Target, a MoaB/Mog domain-containing protein from a marine sediment metagenome: MKAEIISIGSEILRGQISDTNSNFIVKKLVELSIDVEHISAVSDNPESLLSTLKQALQRSDLIITTGGLGPTEDDITYQTITRALNLKLIKYPEAEKNLKRILKKINKRIFPSNLKQVYLPEGAKIIINQYGTAPAMILEKDNKIICSFPGVPPEI

Starting minibinder, 82 residues: QLSEEERQKLLLAAPFVAVIWVMEFFPEAAGDDDGDGGMSEEEMRDVVSVVASLVGDLDEEVEREVLSFFEEYRRLLRRRRR

Predicted structure:
């Protein structure tokens, strides 16, 4: 069984943020006897991420992405996954409930850019992040398993 | 092509990775030494529920292993903060 880790963000590529997520994930995967054959860092560029995702889908059974789940235009991970797998983004009520709770707690308005964070690939099982607005997900499609997690610093 | 056994092993990785991610990047989730300030029961149930819906029935051994890993990693993070 083969796994691949994709770290997403321009800050990682310019050396501005350490990629500590990959080290902990690799350690746990090795404990589970899952071979990590590829670790990639890719920019927030939509075509670069799409190309990387398509290569991973051809060669790996488990694909883990970190980053690109925030509310900005550069946060493209879920949109790019749906392009690679020919899926739709759909709204998850649990994610919307959590988003509203967090923004109310910090006395902030909900902006249109925040609403994109509650849209995730169809068929995903979502993991609510009580401390941030970006849900994680587990997606099974075409005999592939994709897990996506927010990056560092915590994405809101 | 994955066998059903291989598929289940890959899916089992996800809750452990999710726990690592939550604990590593949200210090509030790790809590302090009293044990009440960490990951909520609701978040823990969400992780367990995801495993159950992806791998079928969650057996007692798998649940125990996930909870044991959570506590072990929580202790590791608290030591690093000191």

The site is a largely hydrophobic surface, including target Phe24, Ile25, Leu62, Ile138, Ile145 and Phe149, bordered by charged residues and loops. Binder helix 1 lies along it, supported by helices 2 and 3. All structures and effects described here are computed predictions of the interface, not measurements. Each variant carries binder mutations and is compared with the parent sequence, the best design so far.

Ala13 to Lys with Glu24 to Leu is predicted to impair binding. In the parent, binder Ala13 grazes target Leu29, Leu32, Ile34 and Leu62, and binder Glu24 grazes target Phe24. The variant cannot be placed reliably; lysine may suit that nonpolar patch poorly.

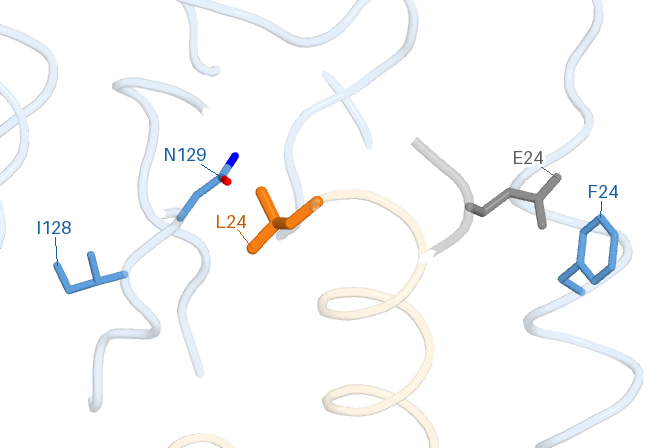
Glu24 to Leu, overlaid on the parent pose, with the old side chain gray, the new one orange and target Phe24, Ile128 and Asn129 blue. The close-ups each come from a single predicted structure, whose polar contacts are dashed; a bond that most other predictions lack is treated as absent in the text.

Asp46 to Asn with Tyr73 to Arg leaves predicted binding essentially unchanged. The helix 3 arginine keeps the tyrosine's packing against target Phe24 and adds a hydrogen bond to target Asn21. Binder position 46 makes no persistent contact either way, and the parent is retained.

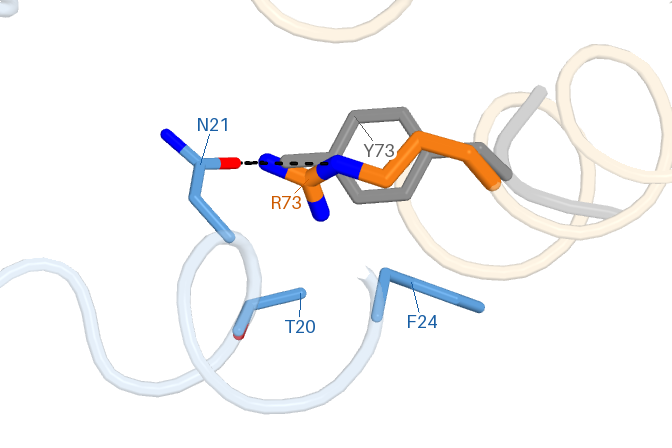
Tyr73 to Arg near target Thr20, Asn21 and Phe24, with the parent overlaid on the variant pose.

Leu10 to Arg with Gly38 to Ser is predicted to destabilize the complex, leaving its arrangement uncertain. Binder Leu10 normally sits among target Met1, Ile34, Asp61, Leu62 and Ile145, a mostly hydrophobic pocket that probably disfavors arginine. Binder Gly38 lies in a loop without lasting target contact.

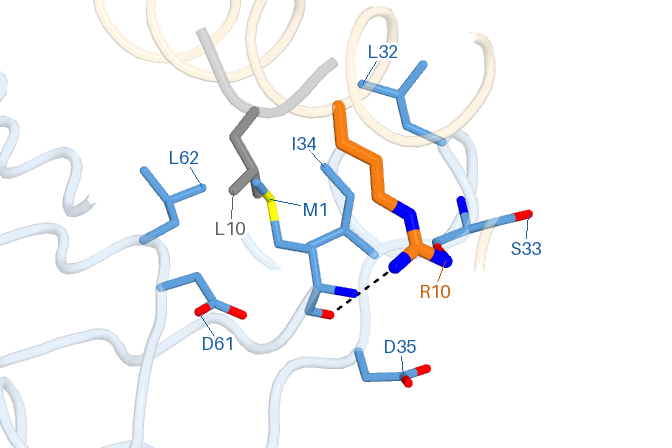
Leu10 to Arg among target Met1, Ile34, Asp61 and Leu62.

Val22 to Gln with Glu28 to Gln is predicted to improve binding, and both are carried forward. Binder position 22 now lightly touches target Asn129, Tyr131, Ala136 and Pro150, while loop position 28 leaves target Tyr131. The binder shifts: its Lys9 hydrogen-bonds to the backbone of target Leu32 and its Leu11 reaches target Ile138, although some other contacts lapse. The benefit may come from this repositioning.

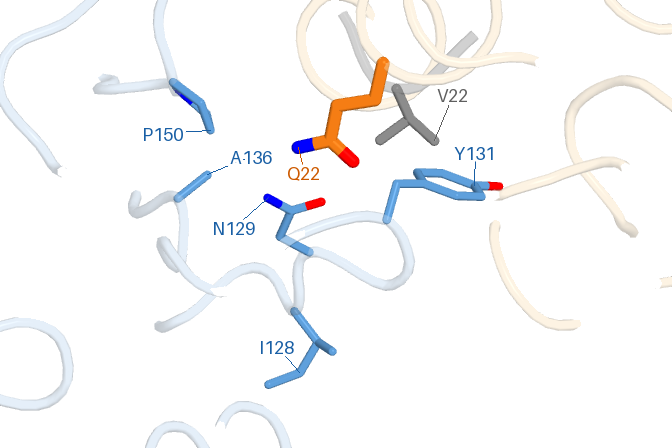
Val22 to Gln near target Asn129, Tyr131, Ala136 and Pro150.

Combining Lys9 to Ile with Leu11 to Met is predicted to impair binding. Isoleucine keeps contact with target Met1 but loses the packing and hydrogen bond to target Leu32, which binder Phe69 also leaves. Methionine still meets target Ile138 and Ile145, so position 9 seems the likelier cause.

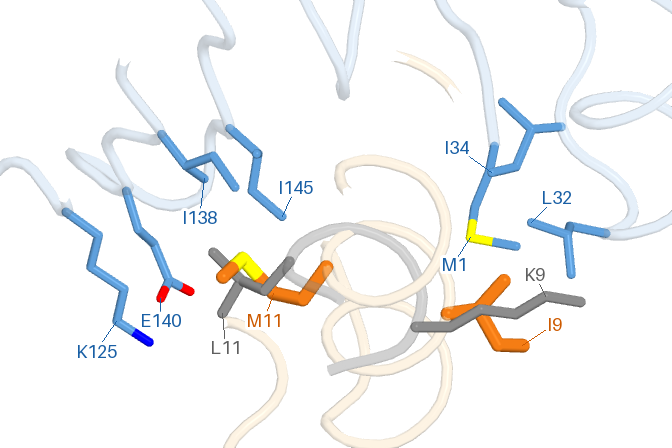
Lys9 to Ile and Leu11 to Met with target Met1, Leu32, Ile138 and Ile145.

Leu10 to Lys with Trp21 to His is predicted to destabilize the complex severely, and no dependable model emerges. In the parent, binder Trp21 hydrogen-bonds to target Asn21 and packs against target Phe24 and Phe149 through Val152. Histidine probably underfills this space, while lysine would bring charge into the leucine's pocket.

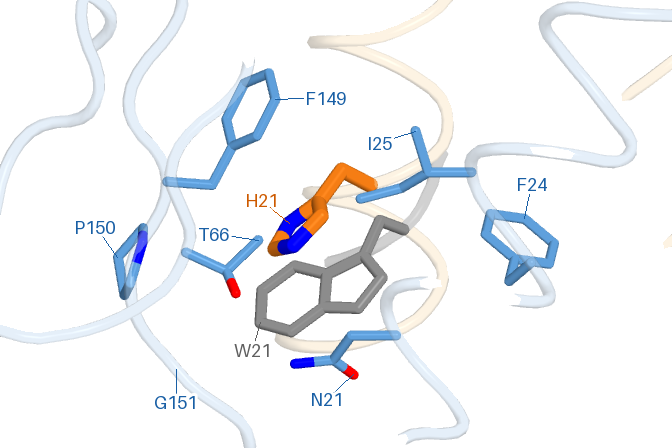
Trp21 to His among target Asn21, Phe24, Phe149 and Pro150.

With Ala30 to Met and Phe70 to Leu, predicted binding is impaired. The loop methionine packs more fully against target Tyr131, but binder position 70, in helix 3, loses target Leu32, and binder Leu11 loses target Ile138. These hydrophobic losses appear to outweigh the gain.

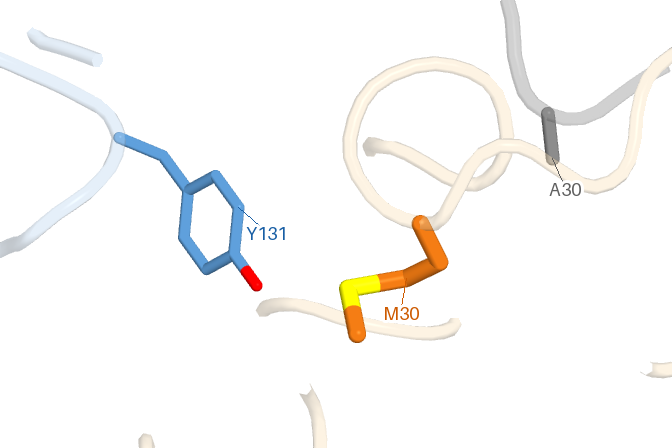
Ala30 to Met beside target Tyr131, with the parent overlaid on the variant pose.

Leu2 to Asn with Val17 to Asp is predicted to impair binding greatly. Binder Leu2, in the N-terminal loop, rests on target Met1 and Asp61, and binder Val17 on target Ile25, Lys28 and Phe149. Burying a short, charged aspartate is plausibly costly, though the variant's position is too uncertain to confirm this.

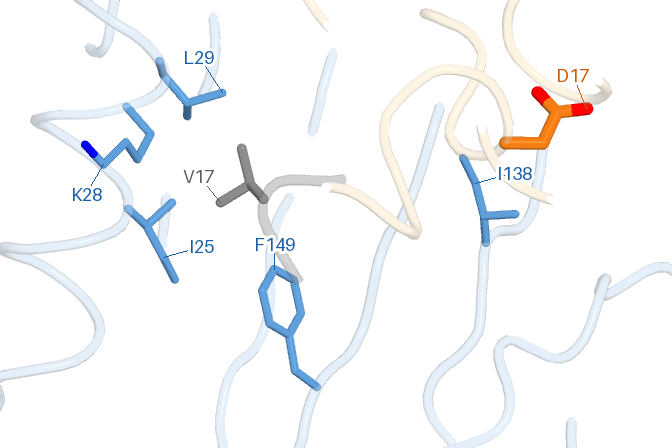
Val17 to Asp, overlaid on the parent pose, near target Ile25, Lys28 and Phe149.

Val17 to Lys with Val50 to Glu has little net effect on predicted stability and is not kept. The binder shifts, trading several contacts, and the lysine packs against target Ile64 and Phe149, perhaps using a long aliphatic stem that aspartate lacks. In helix 2, position 50 leaves target Lys125 and only brushes target Ile128.

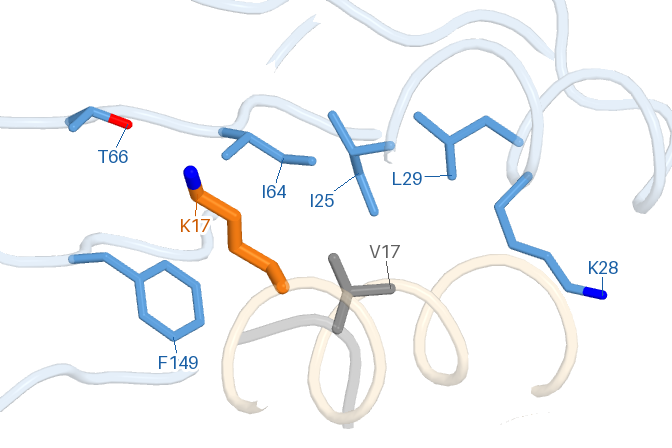
Val17 to Lys among target Ile25, Lys28, Ile64 and Phe149.

For Arg7 to Gln with Phe25 to Leu, a large destabilization is predicted, with no reliable binding mode. Glutamine cannot reproduce the arginine's salt bridge to target Glu140, and leucine offers less surface than the ring that meets target Thr20 and Phe24. Either loss could be responsible.

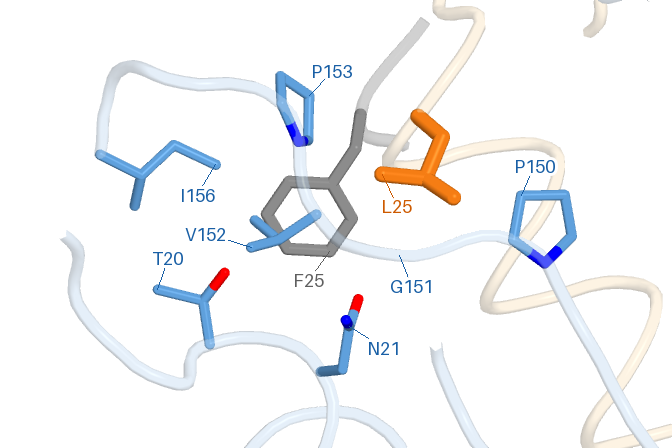
Phe25 to Leu, overlaid on the parent pose, near target Thr20, Asn21 and Val152.

Ala29 to Asn with Leu76 to Asp is predicted to stabilize the complex, and this variant becomes the parent sequence. The contacts do not explain why: binder loop position 29 loses its packing against target Tyr131, and position 76, in helix 3, has no stable contact before or after.

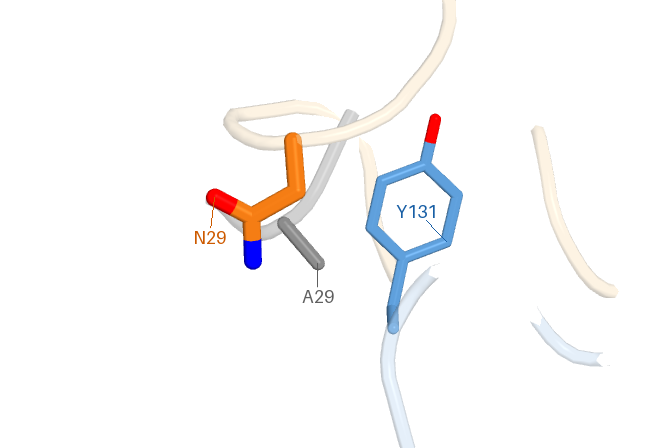
Ala29 to Asn beside target Tyr131.

Leu10 to Val with Glu24 to Leu is predicted to impair binding sharply, leaving the binder's placement unresolved. Valine is hydrophobic but may be too short for the pocket around target Leu62 and Ile145. Binder Glu24 packs against target Phe24 in this parent, so its replacement may also contribute.

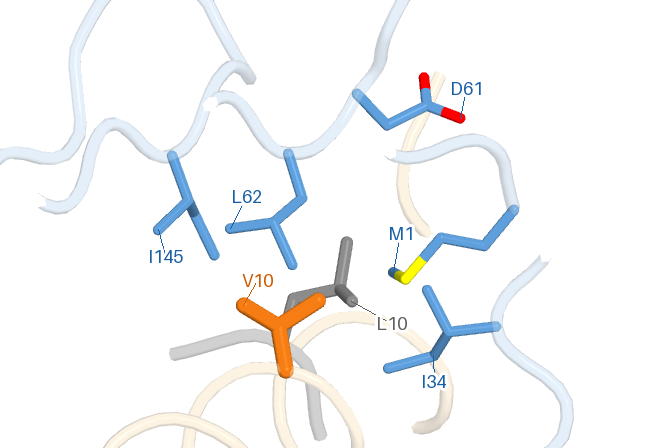
Leu10 to Val among target Met1, Ile34, Leu62 and Ile145.

Together, Leu2 to His and Arg7 to Tyr are predicted to destabilize the complex strongly. No trustworthy structure results, but tyrosine lacks the charge to pair with target Glu140, and histidine may not match the leucine's fit against target Met1 and Asp61.

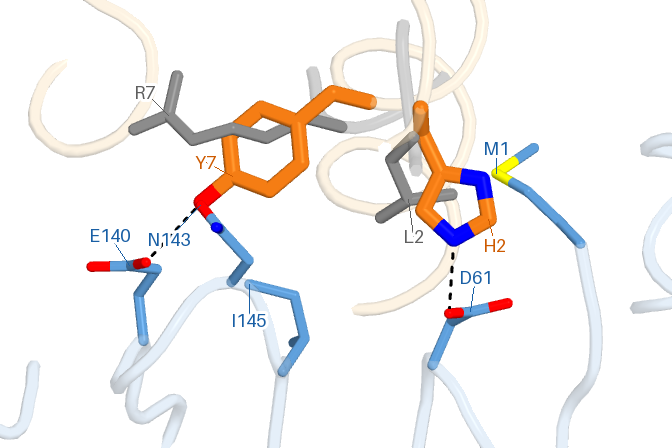
Leu2 to His and Arg7 to Tyr with target Met1, Asp61 and Glu140.

Leu2 to Ala with Arg7 to Lys is likewise predicted to impair binding severely, again without a settled arrangement. Retaining positive charge is therefore insufficient in this pairing. Target Glu140 may favor arginine's reach and geometry, or alanine may be too small to cover target Met1.

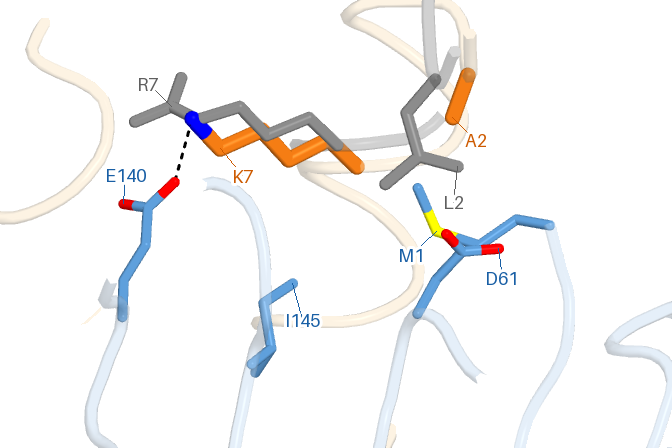
Leu2 to Ala and Arg7 to Lys with target Met1, Asp61 and Glu140.

Glu6 to Ile with Phe26 to Ile greatly destabilizes the predicted complex, whose geometry becomes uncertain. In the parent, binder Glu6 lies against target Met1, and binder Phe26, just beyond helix 1, against target Tyr131 and Pro154. Branched isoleucine may be a poor substitute for that ring-to-ring packing.

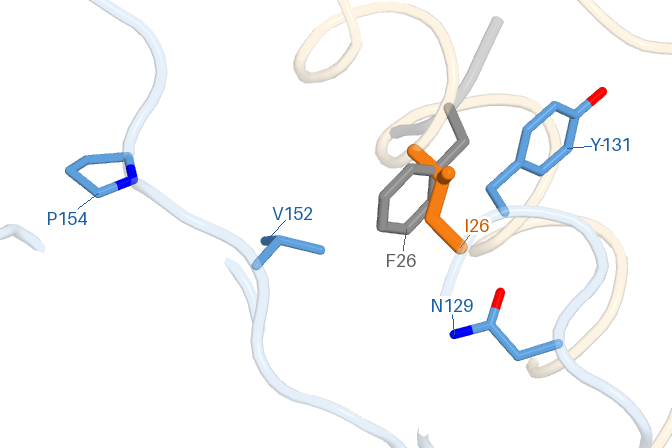
Phe26 to Ile near target Asn129, Tyr131, Val152 and Pro154.

Asp46 to Gln with Glu72 to Arg is predicted to improve binding, and both are adopted. The helix 2 glutamine packs against target Ile128, perhaps because it reaches farther than aspartate or the asparagine tried earlier. Binder Phe26 also gains target Val152. Position 72, in helix 3, still has no lasting contact, though an indirect contribution is possible.

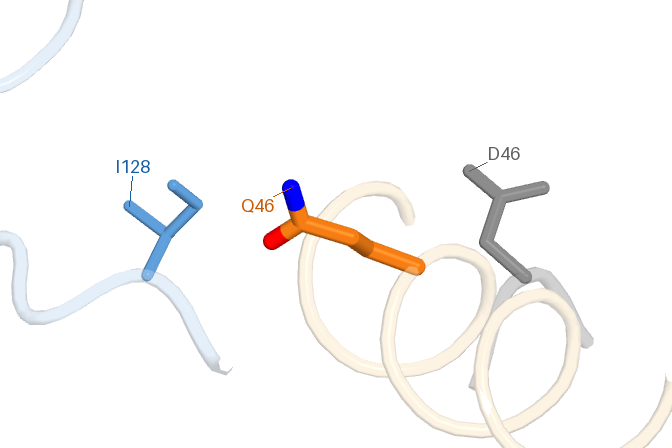
Asp46 to Gln beside target Ile128.

Glu4 to Pro with Leu10 to Arg is predicted to destabilize the complex markedly, and the binder has no well-defined position. Arginine again probably mismatches the pocket of target Met1, Ile34, Leu62 and Ile145. Binder Glu4 has no regular target contact, but proline could alter the start of helix 1.

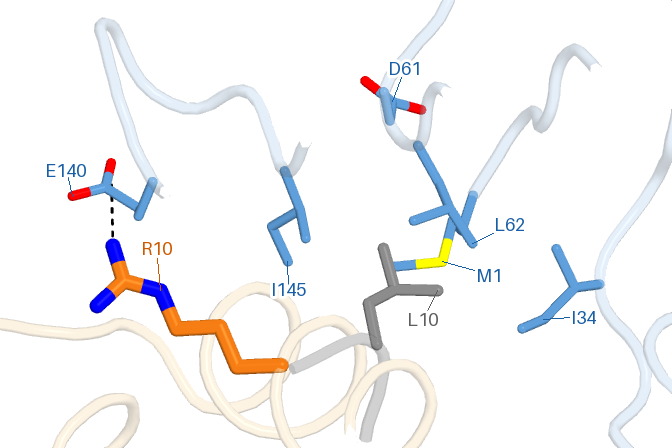
Leu10 to Arg among target Met1, Ile34, Leu62 and Ile145.

The best design overall carries Val22 to Gln, Glu28 to Gln, Ala29 to Asn, Asp46 to Gln, Glu72 to Arg and Leu76 to Asp. Together these are predicted to improve binding greatly over the start, with a confidently modelled interface.

Final sequence: QLSEEERQKLLLAAPFVAVIWQMEFFPQNAGDDDGDGGMSEEEMRQVVSVVASLVGDLDEEVEREVLSFFERYRRDLRRRRR

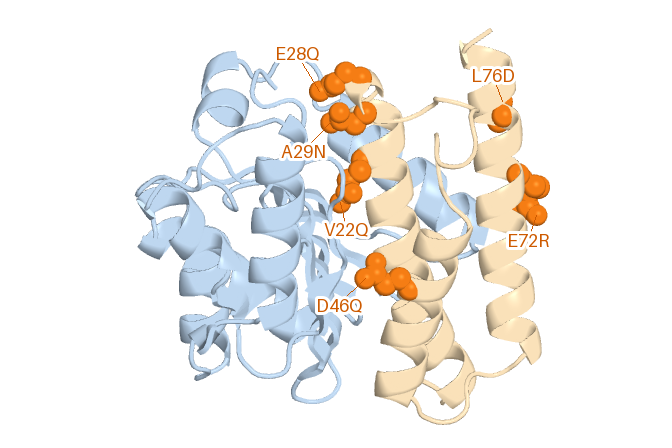
The final complex, with the target pale blue, the binder pale orange and side chains that differ from the start as orange spheres.

The predictions favor a binder whose helix 1 presents a hydrophobic face, with Leu10 in the pocket at target Leu62 and Ile145, and a large aromatic, Trp21, against target Phe24 and Phe149. Binder position 17 appears to need aliphatic surface. Polar anchors flank this face: binder Arg7 pairs with target Glu140, and binder Lys9 hydrogen-bonds to the backbone of target Leu32. Aromatic rings extend it, with binder Phe25 and Phe26 on target Val152, and binder Phe69 on target Leu32.

Neutral amides appear to suit the rim. In the final model, binder Gln22 and Gln46 pack against target Tyr131 and Ile128, respectively, and binder Asn29, unengaged when introduced, hydrogen-bonds to the backbone of target Tyr131.

The predictions disfavor charged or shorter residues at binder position 10, lysine at 13, aspartate at 17, and replacement of the anchors, Leu2 or the aromatic residues at 21, 25, 26 and 70. Because the mutations come in pairs, each single-position preference remains an inference.